Student: The target is a ketosteroid isomerase-like protein from Micrococcales: MSIRVGNWVDGYRRAWESNDPEDIRALFTDDAVYEYRPNDPEAERGIEAIVAGWLDSADSPGETTWEWHPLAEEGDVATIQGRTVYLDADGNPRATYDNLWVITFAPDGRARHFTEWYMEPGKD

The starting design is a 73-residue minibinder: GESAYARIARLIRESPRGIQILIDEAEAGRFSIDELAFVEEQVRAAKFRGQRHRSKASELLSVARRVRRELAQ

The predicted pose of the binder on its target:
Amino acid sequence: MSIRVGNWVDGYRRAWESNDPEDIRALFTDDAVYEYRPNDPEAERGIEAIVAGWLDSADSPGETTWEWHPLAEEGDVATIQGRTVYLDADGNPRATYDNLWVITFAPDGRARHFTEWYMEPGKD
Amino acid sequence: GESAYARIARLIRESPRGIQILIDEAEAGRFSIDELAFVEEQVRAAKFRGQRHRSKASELLSVARRVRRELAQ
């Protein structure tokens, strides 16, 4: 898996923990599309919609744990598999999500299309 | 105006911030047993935008169940 994928996912985790609009902007092209599922009718289109949607209810620092590994990369498209655990105030798990991220890169290494496909273990 | 039940349904579906408002109100003792039961039903029925929204809904469900048990004792 290329260094591009690792750098982007690490940047995503930094933005996830910081919720700094500049960290978020560094991940996406100006006309990027952010989806939560395939063919998402509520997709966020354009950098300002992405930043606004991210900040609408950003996770707090320390609220989550995150683990991931790459799956495949072909051309400008990469896939990774992840797991997010949400923690309660005592640090105990309260929710777990399995993730399949699909990242379509622009030439400068930002994502021009991103799909976050979250899934609840055992709910399908 | 908007009924208490309509407001609960709207806040659950609107955003994770709407759900946090309900969490805070439930912890402050501002809901009846019937309203908390309705919260639980709405969480189960709603479609959520992303995992942050869904995770907040799970938290609300847990709080509603706990507070309802406390009120029912």

Where do they meet?

Tutor: The target offers an aromatic surface, including Y86, Y97 and Y118 on its strands and Y36 in a loop, alongside polar T84 and N99 and charged residues such as D56 and R94. The binder engages it mainly through helix 4 and the preceding loop, with some contact from helix 2. All structures and outcomes here are computed, not measured. Each mutant is compared with the parent, the best design so far.

Student: Binder E59, in helix 4, lies against target R94 and forms a salt bridge with it. What does E59→L do?

Tutor: It ranks better and becomes the parent. Leucine keeps the contact with target R94 without the salt bridge, suggesting that nonpolar packing serves well here. Contacts also shift elsewhere, with binder Q51 reaching target Y86, so the cause may not be purely local.

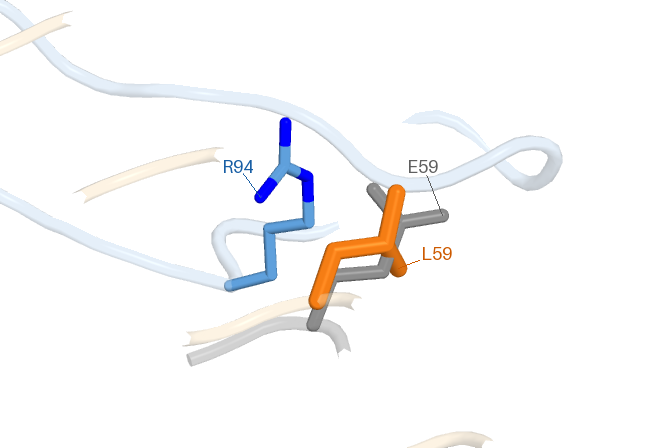
E59→L beside target R94, with the old side chain gray, the new one orange and target residues blue. Dashes in these pictures mark polar contacts in a single prediction; the text counts only contacts that most of the models share.

Student: Binder R49, in the loop, touches target Y36 and pairs with E42. Binder Q51, in helix 4, hydrogen-bonds to target T84 and N99 among the tyrosines. What about R49→N with Q51→W?

Tutor: That mutant ranks far worse and cannot be placed reliably on the target. Lost charge or excess bulk could be responsible, but the two effects cannot be separated.

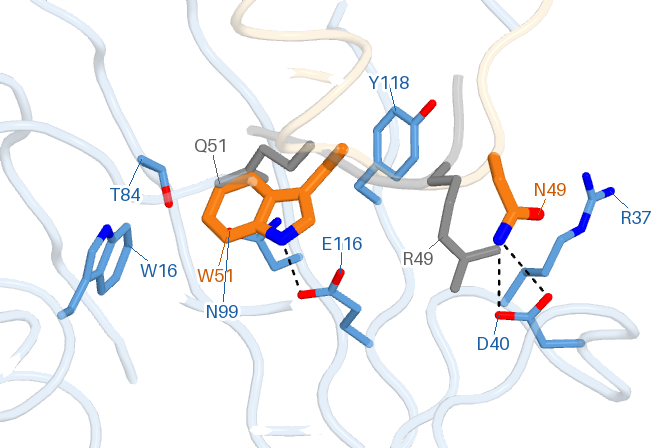
R49→N and Q51→W, with target residues including R37, D40, T84 and N99.

Student: In helix 2, binder P16 rests against target S57. How does P16→L fare?

Tutor: It underperforms in silico, so proline stays. The modelled binding arrangement is too uncertain for contacts to explain why.

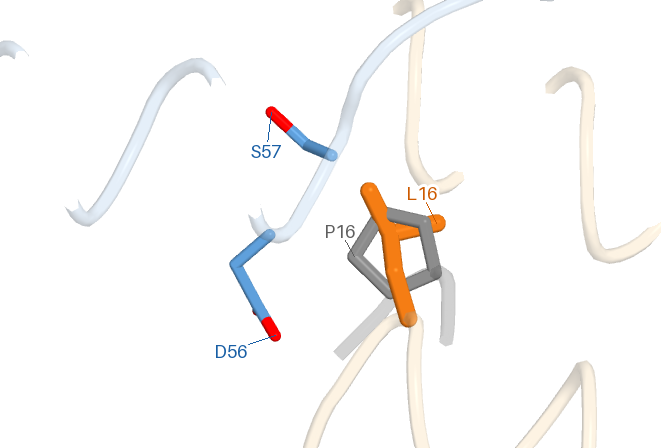
P16→L near target D56 and S57.

Student: Suppose binder Q51, with its hydrogen bonds to target T84 and N99, changes alone, as Q51→E?

Tutor: The substitution is computed to be unfavorable. Those bonds survive, but contact with target Y86 goes, and the new carboxylate sits near target E116. Repulsion between like charges is the likely cost.

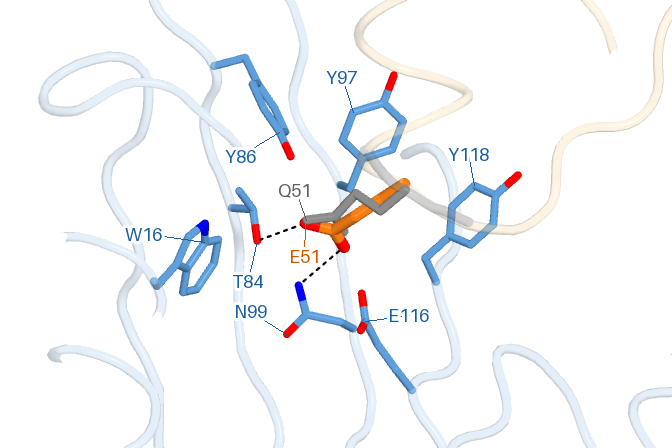
Q51→E among target T84, Y86, N99 and E116.

Student: Binder G50, in the loop, only grazes target Y36 and Y118. What happens with G50→K?

Tutor: This mutant outperforms the parent in silico and replaces it. Lysine lies along target Y36 and forms a salt bridge with target E44, while binder R49 gains one with target D40. A long chain with a positive tip seems suited to an aromatic ring bordered by acids.

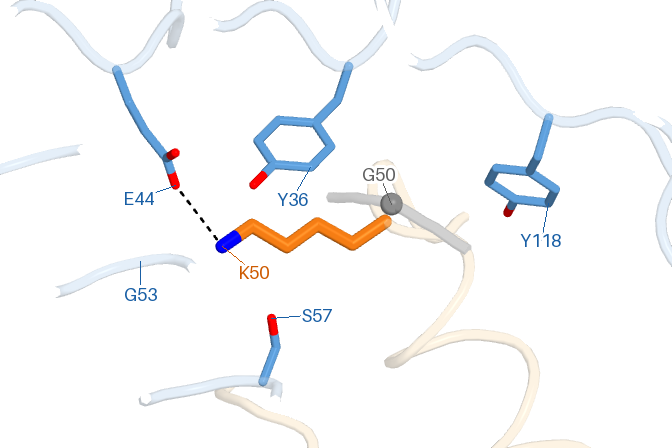
G50→K with target Y36, E44 and Y118.

Student: Binder K50 now touches target Y36 and E44. What of K50→N?

Tutor: It is expected to be a much weaker binder. Asparagine still meets target Y36 but loses the salt bridge, which points to the importance of lysine's charge and reach.

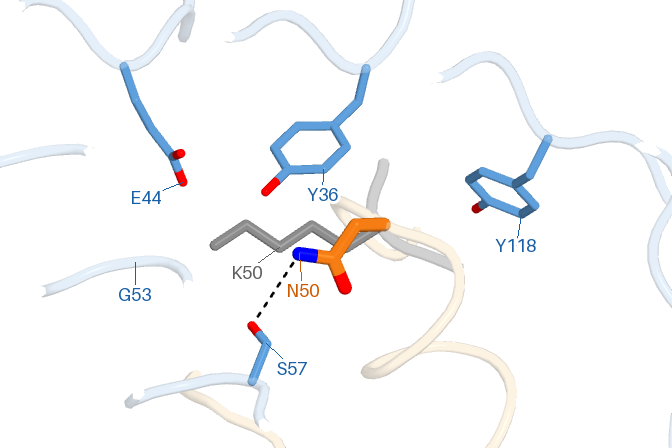
K50→N beside target Y36 and E44.

Student: Binder S55, in helix 4, sits against target Y86 and Y97 and hydrogen-bonds to target R94 through both side chain and backbone. How does S55→A compare?

Tutor: It ranks about the same, and the parent stays. Alanine retains the aromatic contacts and the backbone bond, so the hydroxyl appears dispensable.

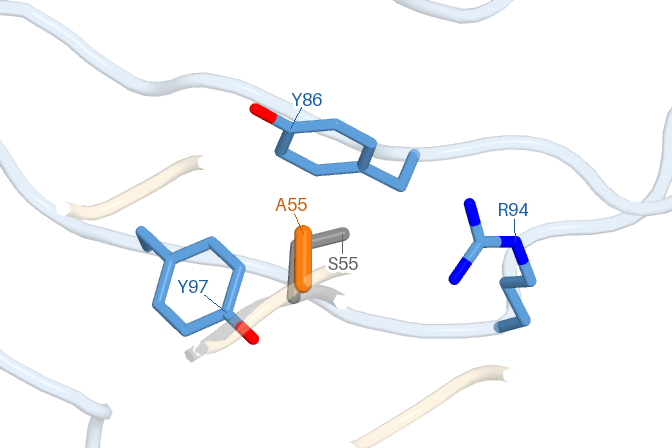
S55→A with target Y86, R94 and Y97.

Student: In the same helix, binder R54 contacts target Y97 and Y118 and pairs with E120, close to the target's positive K123. Binder L59 touches target R94. What about R54→A with L59→R?

Tutor: The pair is computed to be favorable, and both substitutions enter the parent. Binder A54 fits against the same tyrosines and adds a backbone hydrogen bond to target Y97, while binder R59 stays against target R94. The backbones of binder V43, R44 and A46 now bond to target K123. Removing a bulky positive neighbor may let that lysine approach, though neither substitution can be credited alone.

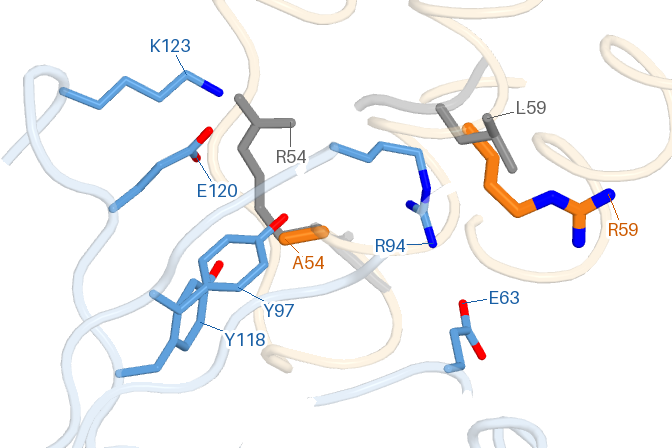
R54→A and L59→R, with target R94, Y97, Y118, E120 and K123.

Student: Back at binder K50, which meets target Y36 and E44, what does K50→V give?

Tutor: A mutant that ranks worse. Valine preserves contact with target Y36 but cannot pair with E44, so hydrophobic contact alone seems insufficient.

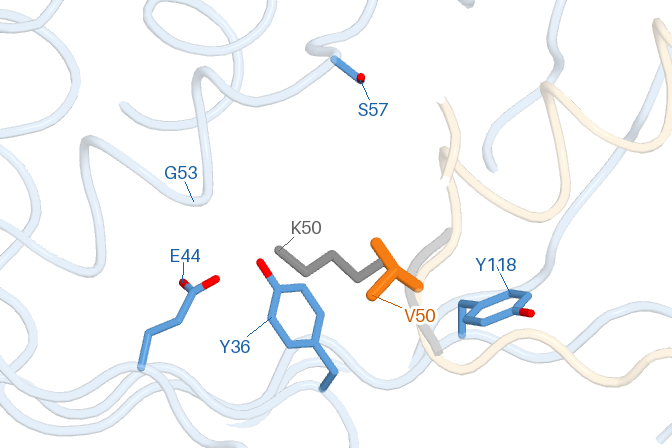
K50→V near target Y36 and E44.

Student: Binder A46, in the loop, bonds through its backbone to target K123. Binder S55 touches target Y86, with backbone bonds to R94 and Y97. What if A46→Q accompanies S55→A?

Tutor: The combination is computed to be roughly neutral and is not kept. Those backbone bonds all persist, which may explain why the side chains can change.

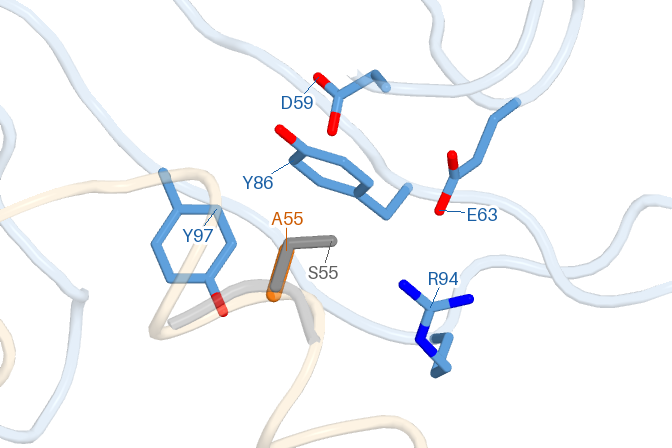
S55→A, from the double mutant, with target Y86, R94 and Y97.

Student: Binder R59 lies alongside target R94. How does R59→D do?

Tutor: It underperforms in silico. Despite its opposite charge, aspartate hardly reaches target R94. Since leucine also outranks glutamate here, packing probably matters more than charge pairing.

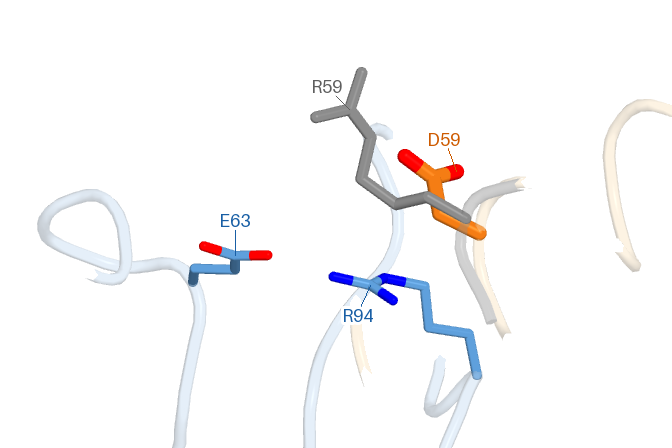
R59→D with target E63 and R94.

Student: Binder A54 sits against target Y97 and Y118, its backbone bonded to Y97. And A54→L?

Tutor: That is computed to be strongly unfavorable. Leucine touches those tyrosines and target E120, but the backbone bond to target Y97 disappears, as do those to target K123. The extra bulk plausibly holds the chains apart.

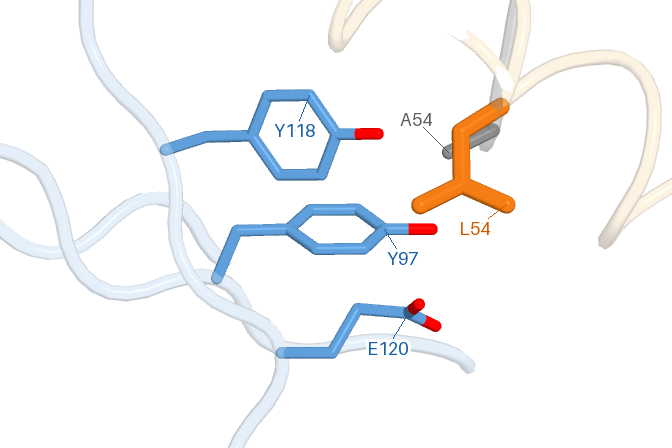
A54→L beside target Y97, Y118 and E120.

Student: In this parent, binder P16 only brushes target D56 and S57. What comes of P16→Y?

Tutor: The ranking is essentially unchanged, and proline remains. Tyrosine settles against target S57 with no evident benefit. Because this large ring is tolerated, size alone cannot explain the earlier leucine result.

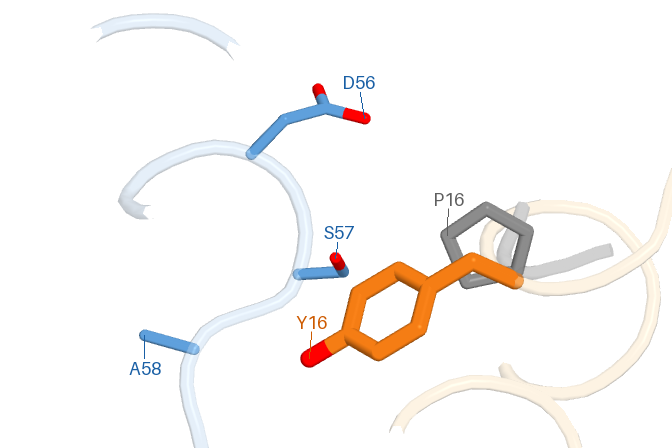
P16→Y near target D56, S57 and A58.

Student: What about A54→S, where the binder's alanine meets target Y97 and Y118?

Tutor: A weaker binder is expected. Serine keeps those contacts and even adds a hydrogen bond to target Y97, but binder R49 loses its hold on target Y36 and the E42 backbone. Taking a hydroxyl out of water may cost more than the new bond repays.

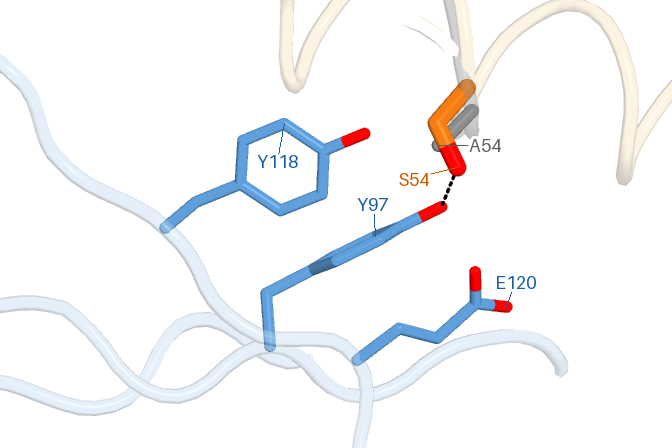
A54→S with target Y97, Y118 and E120.

Student: Binder K50 lies on the ring of target Y36 and pairs with E44. How does K50→W rank?

Tutor: Far worse. Tryptophan touches target Y36, but the salt bridge is gone, binder R49 leaves that tyrosine, and binder V43 and R44 release target K123. The large ring probably disturbs the loop as well as removing its charge partner for target E44.

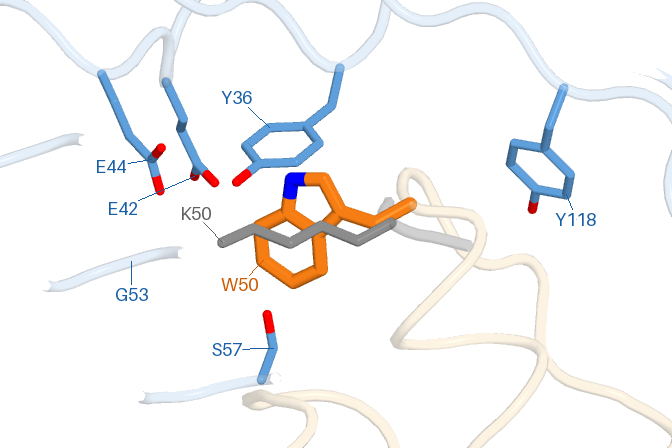
K50→W among target Y36, E42 and E44.

Student: Binder Q51 now hydrogen-bonds to target T84, Y86 and N99, surrounded by tyrosines. What does Q51→M do?

Tutor: It performs on a par with the parent in silico, so glutamine stays. Methionine gives up the hydrogen bonds but contacts target W16, T84, Y86, Y97 and Y118. Nonpolar packing in this pocket apparently compensates.

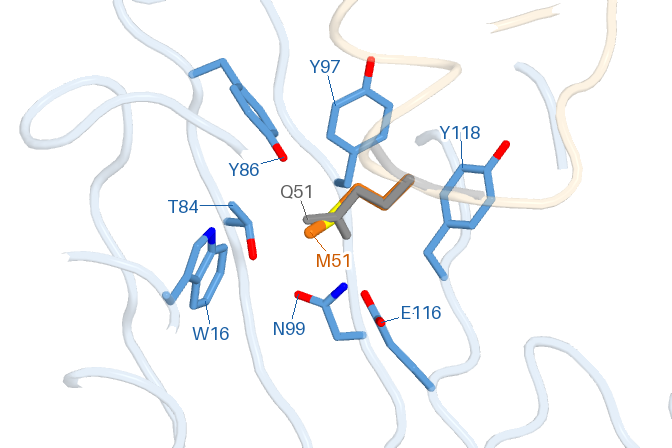
Q51→M amid target W16, T84, Y86, Y97, N99 and Y118.

Student: And K50→A, replacing the binder lysine that contacts target Y36 and E44?

Tutor: It underperforms by a wide margin in silico, with no dependable model of the complex. New contacts cannot be read, but the result fits the other replacements of this lysine.

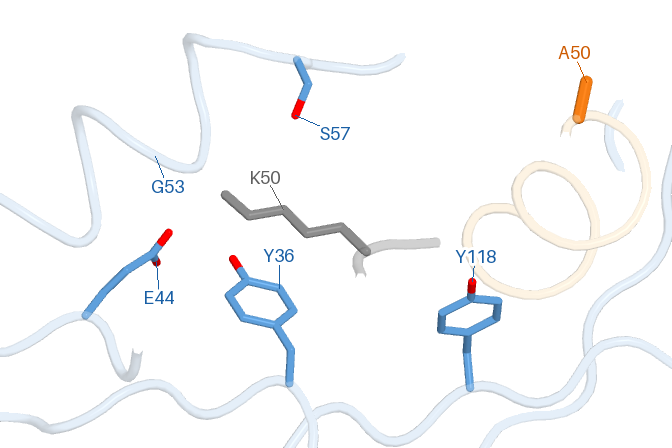
K50→A laid onto the parent's pose, with target Y36 and E44.

Student: Binder F48, in the loop, makes a backbone hydrogen bond to target Y118. What follows from F48→V?

Tutor: The mutant is expected to be a far weaker binder. That bond remains, yet binder V43, R44 and A46 all lose their bonds to target K123. Phenylalanine may support the shape of this stretch of the binder.

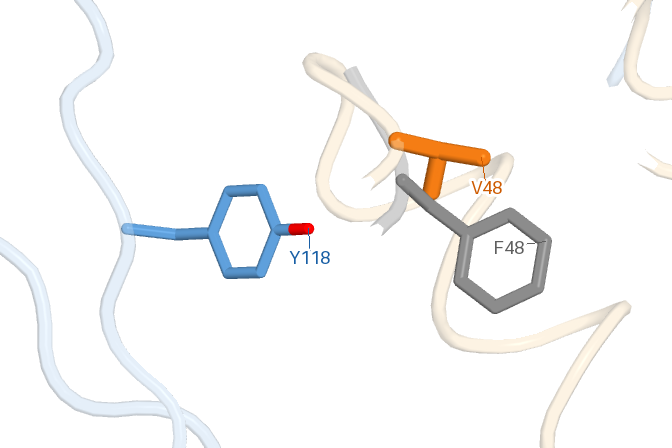
F48→V beside target Y118.

Student: With the same backbone contact to target Y118 in the parent, how does F48→Q fare?

Tutor: It too ranks far worse. The bond to target Y118 again survives while those to K123 vanish, and a new bond from binder K50 to the backbone of target G53 does not make up for the substitution. Similar losses with polar and nonpolar replacements suggest that the ring itself matters.

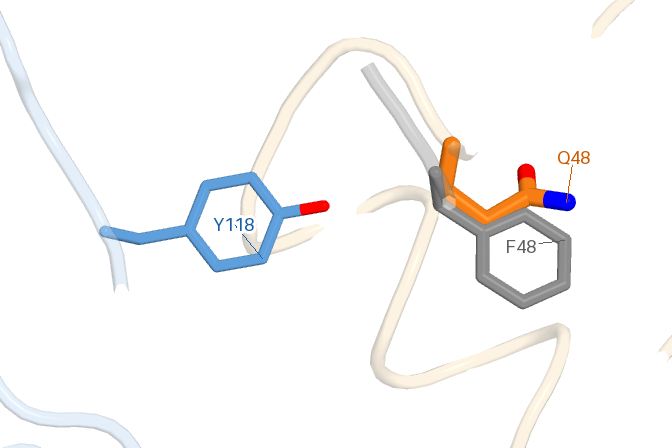
F48→Q beside target Y118.

Student: Which design ranks best overall?

Tutor: The one carrying G50→K, R54→A and E59→R, which ranks far better than the start and has a confidently predicted interface: GESAYARIARLIRESPRGIQILIDEAEAGRFSIDELAFVEEQVRAAKFRKQRHASKASRLLSVARRVRRELAQ

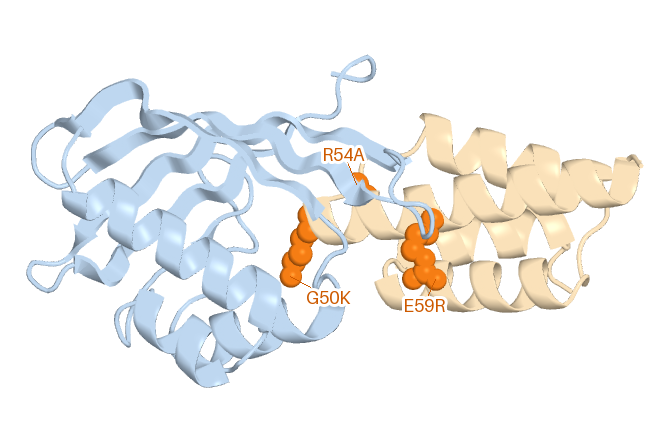
The whole final complex, with the target pale blue, the binder pale orange and side chains that differ from the start as orange spheres.

Student: So what does this target want from a binder?

Tutor: The predictions favor an interface carried by binder positions 48 to 59. In the loop, they favor lysine at 50, reaching past target Y36 to E44, next to binder R49, which pairs with target D40 and E42. They also favor phenylalanine at 48, perhaps because it positions the nearby backbone for target K123.

In helix 4, they favor neutral glutamine or methionine at 51 in the aromatic pocket, alanine at 54 against target Y97 and Y118, serine or alanine at 55, and a side chain at 59 that can lie along target R94, such as arginine or leucine.

They disfavor acids at binder positions 51 and 59, bulk or a hydroxyl at 54, leucine at 16, and every tested replacement of binder F48 or K50. An added hydrogen bond or an opposite charge is not enough in these models unless the side chain also fits.